# A nanobody against a helix and strand of haloalkane dehalogenase

A tryptophan stands on one helix of this bacterial haloalkane dehalogenase, offering a broad aromatic surface to a nanobody. Nearby are an aspartate, a pair of alanines and the edge of a beta strand.

The target sequence: MDVLRTPYERFTDLPGFPFDPHYVEVGGLRMHYLDEGPAGGDVVLLLHGEPSWSYLYRTMIPVLVDAGLRAVAIDLVGFGRSDKPADRADYTYQAHVDWTWGAVAALGLADITLVCQD

The starting nanobody: EVQLVESGGGLVQAGGFLRLSCELRGSTFDNSVMAWFRQAPGKEREFVAGMYKLTFYMEFVKGRFTISRDNAKSTVYLQMSSLKPEDTAIYFCARFPPGTFGFRNDGSGYWGRGTQVTVSS

The predicted pose of the binder on its target:
């Protein structure tokens, strides 16, 4: 699998995006996520759609954190700060399911409120 | 009765290598969601690496550890290299039933007693 990684320098100085980056490796690919708010807080999982990434949720995250919630936003494989397989044939629906399951699994998230964008 | 038996821990100098093993007894190993967690003194237990259809690693691993499985032996391994003093912890093997979402640190699943890894500087 040929994999592209956007240099971190392309993400510096983003307006309204002060959140620390976090990473998990899933199937040899690095996936980026945000994890803001109290560690014991009820979890809100924020999933972006095409062509966006976790930046989409930059204004929602502080609102959730101020409400005492734990906001977790994942960049899907191929988007944002996550690794980007170069071959379109690697992007099947099942591959996205397995990758995203892996990120959620590695974080140990349970009892999730899901927010998503079409 | 489901049992997980860890082995392979020990004392090693920084930069060293260890291979942890975890044998699953009393249940079907195939398609099991298997994971390694660790707990340093005074800290909460944290996820290190997991395996189901894909392998999963937290970023602090940084390519230094490799999870693998041998279905014939009902065993999952953690090959550890370039060990750092920060890796000092009790390492626990965990098994979660099929249909469990996640490598949960909430008391669910089956857990071994752990194996001590001590990395001296």
């Amino acid at each position: 699998m040929d994999v592209l990684r956007t240099p971190y320098e392309r993400f510096t100085d983003l307006p309204g995006f002060p959140f620390d980056p976090h990473y998990v490796e899933v199937g040899g690919l690095r996936m980026h996520y945000l994890d803001e708010g109290p560690a014991g807080g009820d979890v809100v999982l924020l999933l972006h759609g095409e062509p966006s990434w976790s930046y989409l949720y930059r204004t929602m995250i502080p609102v959730l954190v101020d409400a005492g919630l734990r906001a977790v936003a994942i960049d899907l494989v191929g988007f944002g700060r996550s690794d980007k397989p170069a071959d379109r044939a690697d992007y099947t629906y099942q591959a996205h399911v397995d990758w995203t399951w892996g990120a959620v699994a590695a974080l140990g998230l349970a009892d999730i409120t899901l927010v998503c964008q079409d | 009765e489901v049992q997980l038996v860890e082995s392979g821990g020990g004392l090693v100098q920084a930069g060293g290598f260890l291979r942890l093993s975890c044998e699953l007894r009393g249940s079907t190993f195939d398609n099991s969601v298997m994971a390694w967690f660790r707990q340093a003194p005074g800290k909460e237990r944290e996820f290190v690496a997991g395996m189901y259809k894909l392998t999963f690693y937290m970023e602090f691993v940084k390519g230094r550890f490799t999870i693998s499985r041998d279905n014939a032996k009902s065993t999952v391994y953690l090959q550890m290299s370039s060990l750092k003093p920060e890796d000092t912890a009790i390492y626990f093997c965990a098994r979660f039933p099929p249909g469990t979402f996640g490598f949960r640190n909430d008391g669910s699943g089956y857990w071994g007693r752990g194996t001590q890894v001590t990395v001296s500087s």

Residues are numbered sequentially along each chain, without an antibody numbering scheme. All structures and outcomes here are computed, and none has been tested experimentally.

That tryptophan, target W101, initially touches binder V33, Y52, F56, F101 and F103. The binder's CDR2 loop also runs along the strand, where T55 and Y57 make backbone hydrogen bonds to target G27 and E25, while binder K53 forms a salt bridge with target D98. Each design mutates the template, meaning the best binder so far, and is compared with it.

## CDR2 along the strand

Modelling places L54H below the template. Binder L54 rests against target G27 and D98, between the end of the strand and the helix. With histidine, no reliable binding pose emerges, perhaps because a flat, polar ring fits this spot less well than leucine.

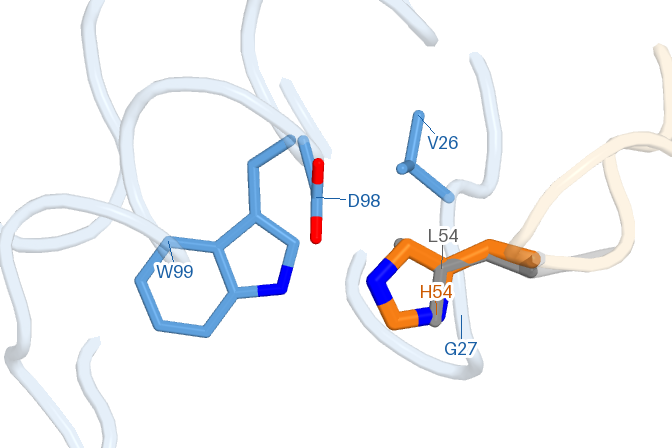
L54H near target V26, G27, D98 and W99, with the old side chain gray, the new one orange and the target blue. Each close-up shows one of several predicted models, with close polar atoms joined by dashes; some don't hold up in repeat predictions, and the text doesn't count them.

Under E59F, predicted affinity falls. The binder's glutamate lies against target Y23. Phenylalanine could in principle stack on that ring, but the model cannot place this variant with confidence.

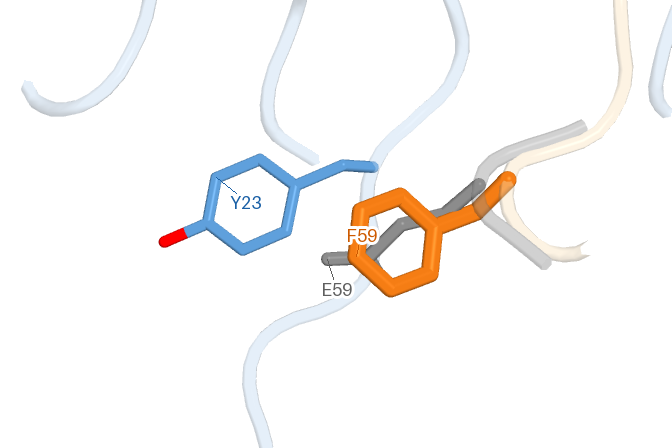
E59F beside target Y23.

The E59L variant is also predicted to bind worse. Leucine is smaller than phenylalanine, yet its pose is uncertain too. Both remove a carboxylate, suggesting that the position beside target Y23 prefers something polar.

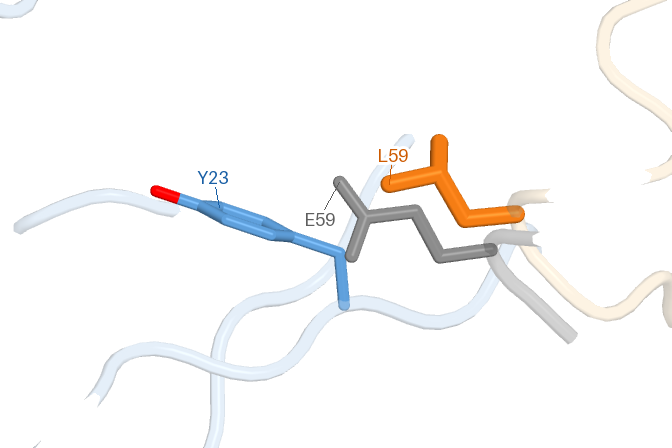
E59L beside target Y23.

Y52H+E59D produces roughly unaltered binding in the prediction. Binder H52 meets target W101 as the tyrosine did, and D59 still reaches target Y23. Keeping a ring and an acid may be enough, though the two are only tested together. The starting design remains the template.

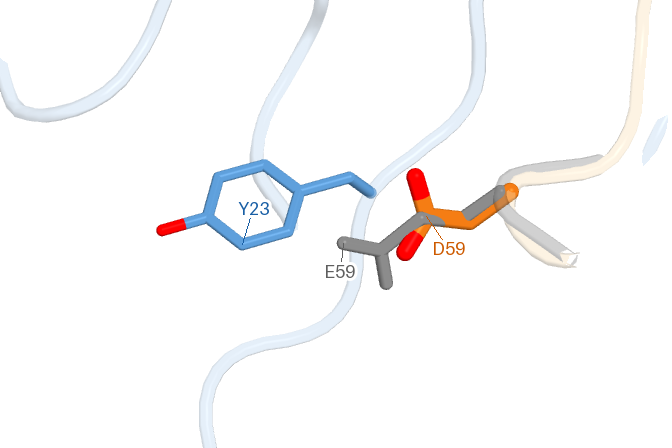
E59D beside target Y23.

## CDR3 at the end of the helix

With G102F, the modelled interaction benefits, and this becomes the template. The binder's glycine only grazed target W101 and A105, whereas phenylalanine lies against W101, V104 and I112, plausibly burying more hydrophobic surface.

The neighbours adjust. Binder F103 leaves target W101 and A105 and makes a backbone hydrogen bond with D111. Binder N105 also reaches D111, and binder F56 picks up target A105.

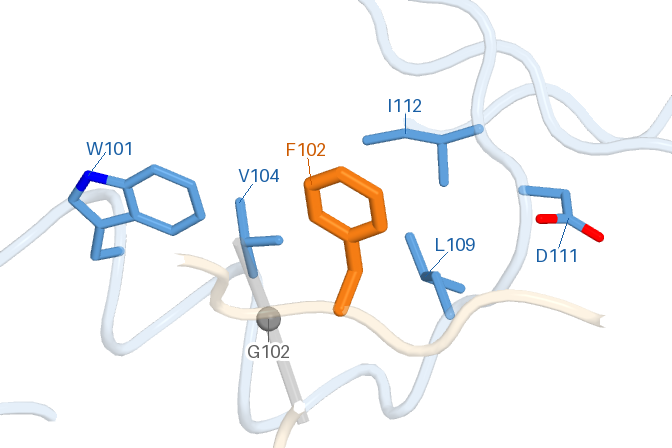
G102F with target W101, V104, L109, D111 and I112, the old binder laid onto the new pose.

## Contacts across CDR2 and CDR3

The calculations put Y57L far below the template. Binder Y57 lies against target E25 and bonds to it backbone to backbone. Leucine has the same backbone atoms, yet yields no dependable pose, so the side chain seems to matter too.

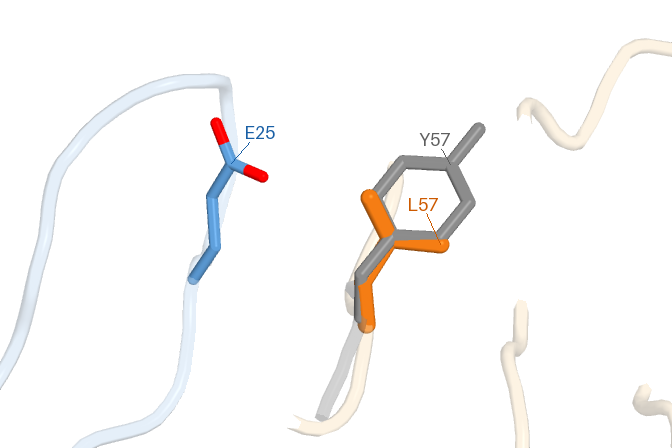
Y57L beside target E25.

Under M58L+F101L, expected affinity drops sharply. In the template, binder M58 touches target V24, while binder F101 contacts target W101 and A105 and shares a backbone hydrogen bond with the latter. The variant has no settled pose, and either mutation could be responsible.

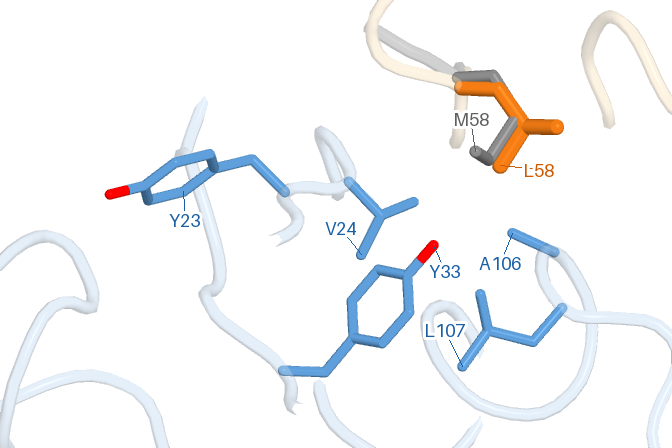
M58L among target Y23, V24, Y33, A106 and L107.

The F56L variant is predicted to bind much worse. Binder F56 spans target V26 on the strand and G102 and A105 on the helix. Such small helix residues leave room for a ring, and leucine, which gives no convincing pose, may be too small to fill it.

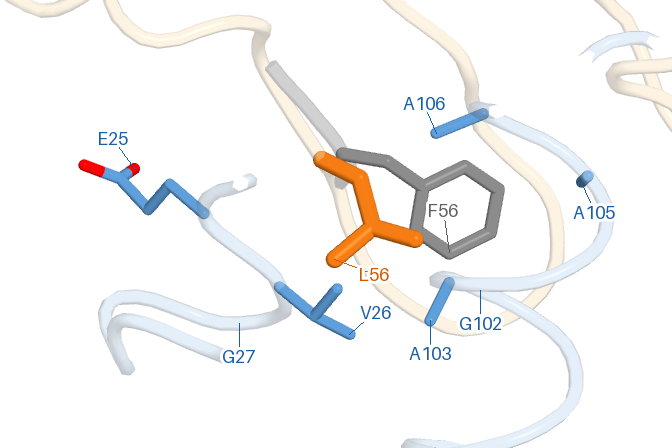
F56L near target V26, G102, A105 and A106, the variant laid onto the earlier design's pose.

Y57F+F96I gives far weaker computed binding. It removes the hydroxyl from the binder's ring beside target E25, and the ring from binder position 96, which rested on target A105. The resulting placement is unreliable, and the two losses cannot be separated.

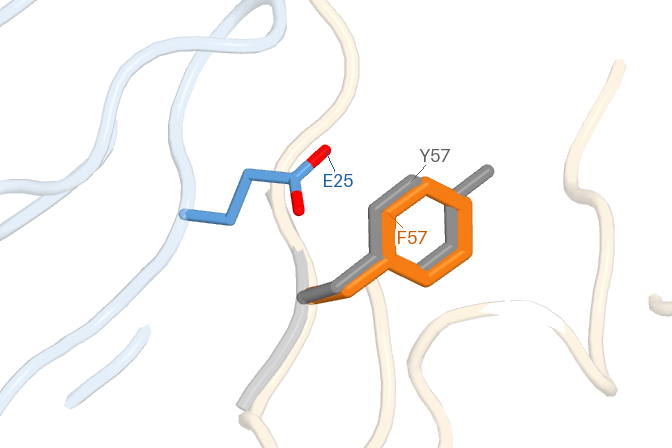
Y57F beside target E25.

The predicted interaction suffers badly with F103Y. Binder F103 now sits against target loop residues G108 and A110, with backbone hydrogen bonds to L109 and D111. One added hydroxyl leaves the pose in doubt, possibly because there is little room for extra length or polarity.

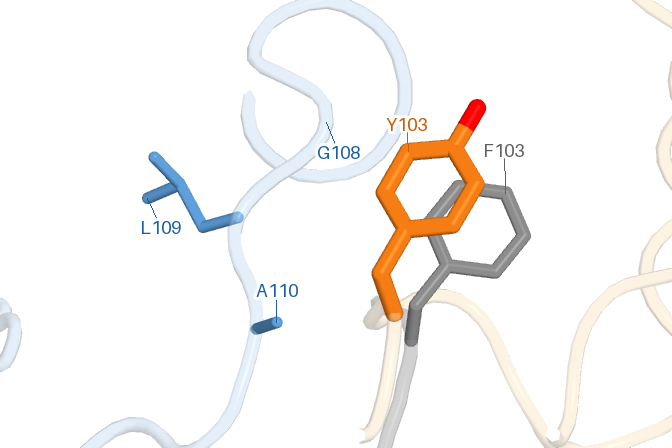
F103Y by target G108, L109 and A110.

Modelling ranks L54D well beneath the template. Here the binder's leucine touches target G27, D98 and W99. Aspartate gives no trustworthy pose; it would lose hydrophobic contact and could be repelled by D98.

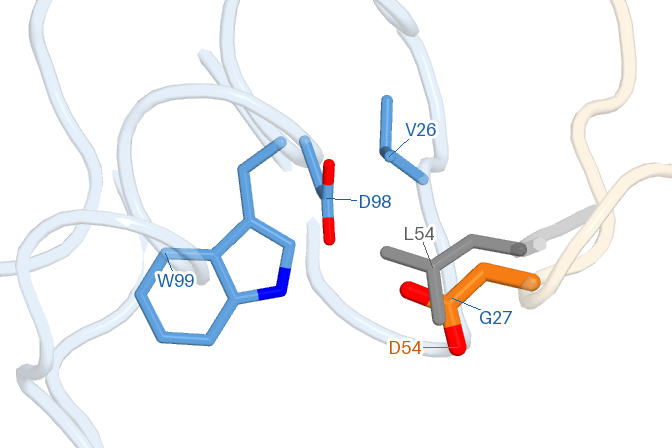
L54D near target V26, G27, D98 and W99.

Under L54Q+N105L, predicted affinity again falls steeply, with no clear pose. Glutamine puts a polar group beside target G27, D98 and W99, while leucine cannot make the side-chain hydrogen bond from binder N105 to target D111. Either could hurt, although the result agrees with the other polar replacements for L54.

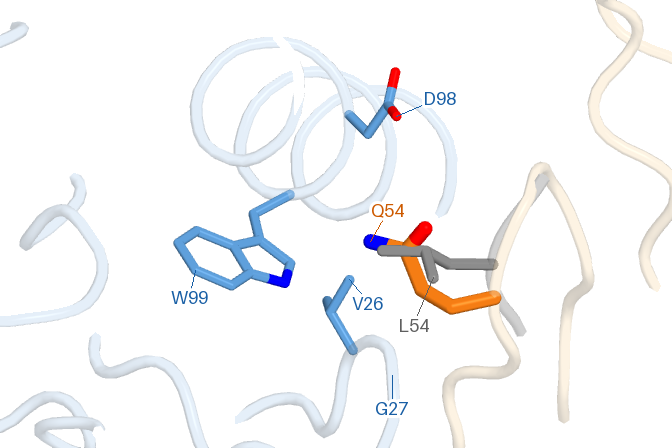
L54Q near target V26, G27, D98 and W99.

## Around the helix, strand and loop

The R104W variant is expected to bind about as well as the template. The binder's arginine skims target A110 and D111, and tryptophan merely brushes G108. Binder K53 gains contact with target D98, and E59 bonds to the backbone of target Y23. Against that, binder F56 leaves target V26, and F103 and N105 lose contacts with D111. These shifts may cancel.

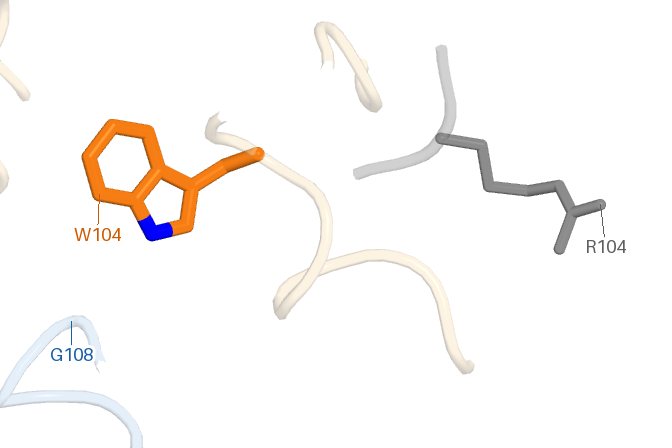
R104W near target G108, the old binder laid onto the new pose.

Y57Q leaves modelled binding essentially unaltered. Glutamine keeps the packing and backbone bond with target E25 and adds a side-chain hydrogen bond to it, while binder N105 loses its packing on target D111. Given leucine's result, a polar tip may matter more here than a ring.

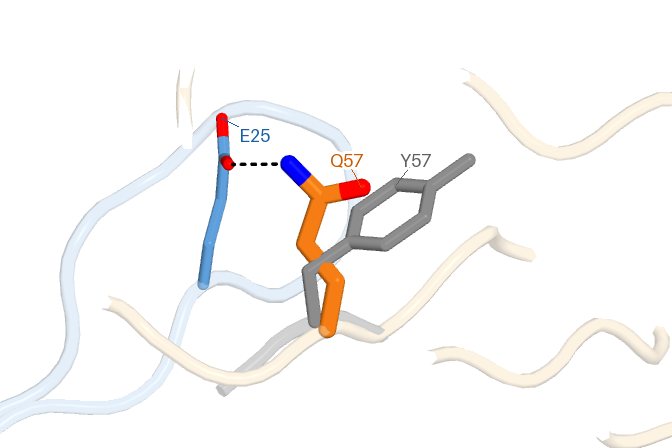
Y57Q beside target E25.

The computed interaction is largely unaffected by F56Y. Tyrosine still covers target V26 and G102, though not A105. Binder F103 gains target A105 and A106 as it and N105 lose contacts with D111. Both rings work at position 56 where leucine does not, pointing to size and flatness.

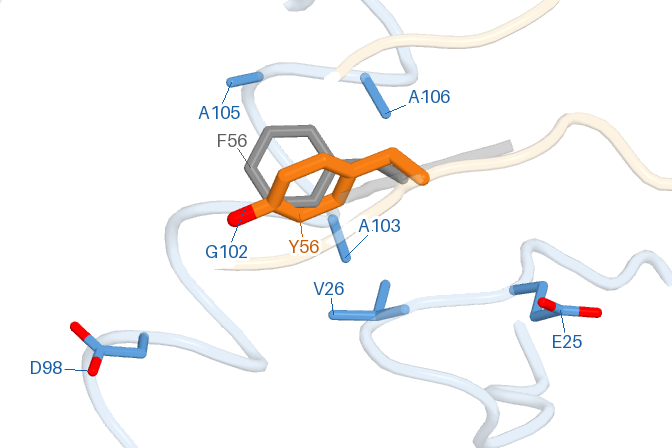
F56Y among target V26, D98, G102, A105 and A106.

R104N comes out level with the template in the prediction. Asparagine makes no lasting contact with the target, and binder F103 loses its backbone bond to target D111. With very different side chains performing alike, position 104 appears to contribute little in this template.

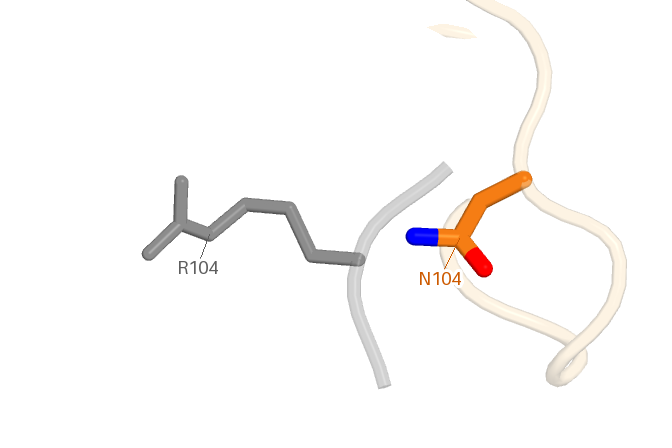
R104N with no target residue close enough to draw, the old binder laid onto the new pose.

## The helix face

Under V33L, expected affinity declines. This CDR1 valine only grazes target A105, while leucine reaches target W101. Binder F102 gains target A110 and F103 gains A105 and A106, but binder F56 loses A105, and F103 and N105 lose contacts with D111. Similar shifts cost F56Y little, so the contacts do not explain the decline.

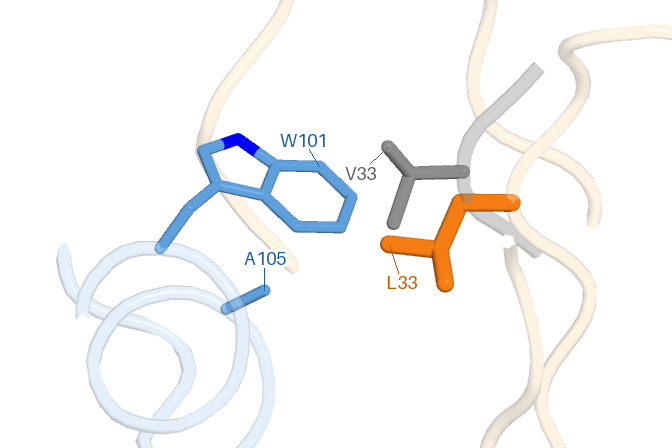
V33L by target W101 and A105.

The F103L variant is predicted to bind better and becomes the template. Leucine settles on target A105 in place of phenylalanine's contacts along G108 to D111. Binder F102 gains target L109 and R104 gains A110, while binder N105 loses its packing on D111. Together with F103Y, this suggests that a compact, nonpolar side chain suits the end of the helix.

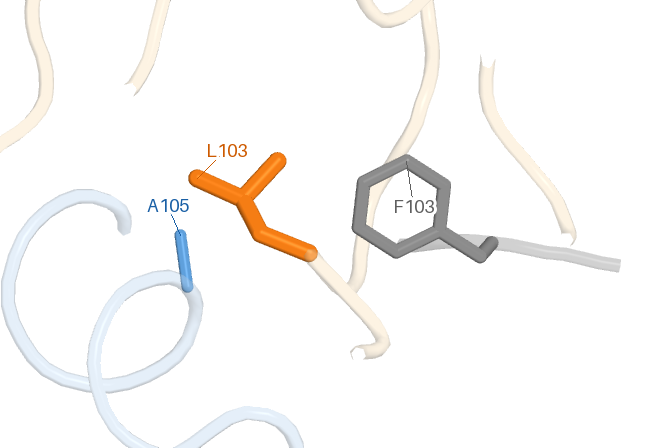
F103L against target A105, the old binder laid onto the new pose.

K53R+F102G produces tighter predicted binding and is carried forward. In the template, binder K53 only skims target Q94 and D98; arginine lies against D98 and forms a salt bridge with it. Restoring glycine gives up packing on target V104, L109, A110 and I112, while binder L103 gains a backbone hydrogen bond to target A105. The charge pair, a more flexible loop or both could account for the gain.

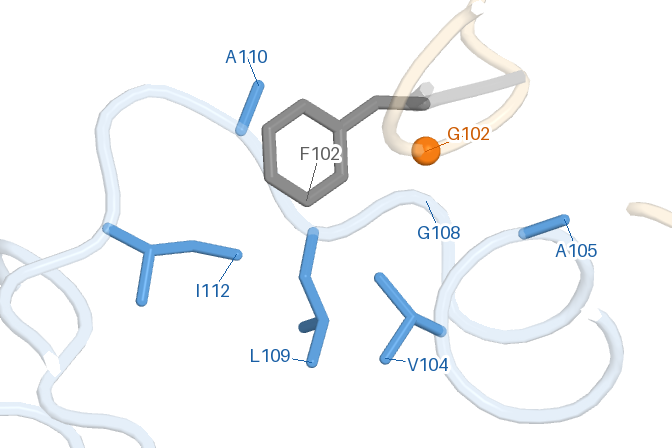
F102G near target V104, A105, G108, L109, A110 and I112.

## The whole interface

The best design overall: EVQLVESGGGLVQAGGFLRLSCELRGSTFDNSVMAWFRQAPGKEREFVAGMYRLTFYMEFVKGRFTISRDNAKSTVYLQMSSLKPEDTAIYFCARFPPGTFGLRNDGSGYWGRGTQVTVSS

It differs from the start only by K53R+F103L, since position 102 has returned to glycine. Its predicted binding is far better than the starting nanobody's, and its interface is modelled with confidence.

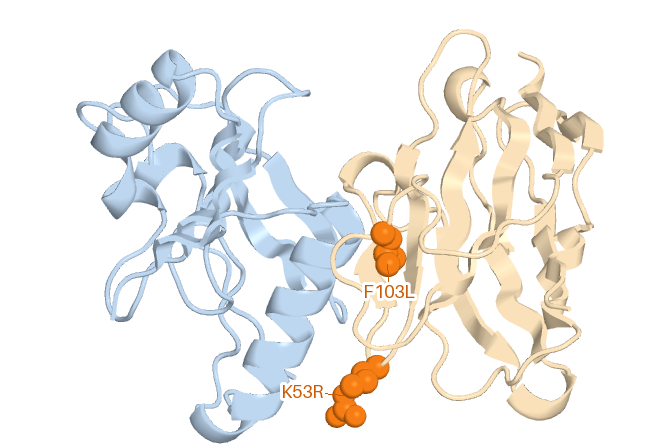
The final complex, with the target pale blue, the binder pale orange and side chains that differ from the start as orange spheres.

## What this target wants

The predictions favor a CDR2 that holds strand and helix together. Binder T55 and Y57 bond to the backbone of target G27 and E25. Position 56 wants an aromatic ring between target V26 and G102, and position 54 wants leucine beside G27, D98 and W99. Tyrosine or glutamine suits position 57 against target E25, and an acid suits position 59 against Y23.

On the helix, the best model surrounds target W101 with binder V33, Y52 and F56, pairs binder R53 with target D98, and sets compact L103 on target A105. A ring at binder position 102 helps in one setting, but the best design does without it. Position 104 appears tolerant.

The predictions argue against histidine or aspartate at binder position 54, leucine at 33, 56 or 57, hydrophobic replacements at 59, and tyrosine at 103.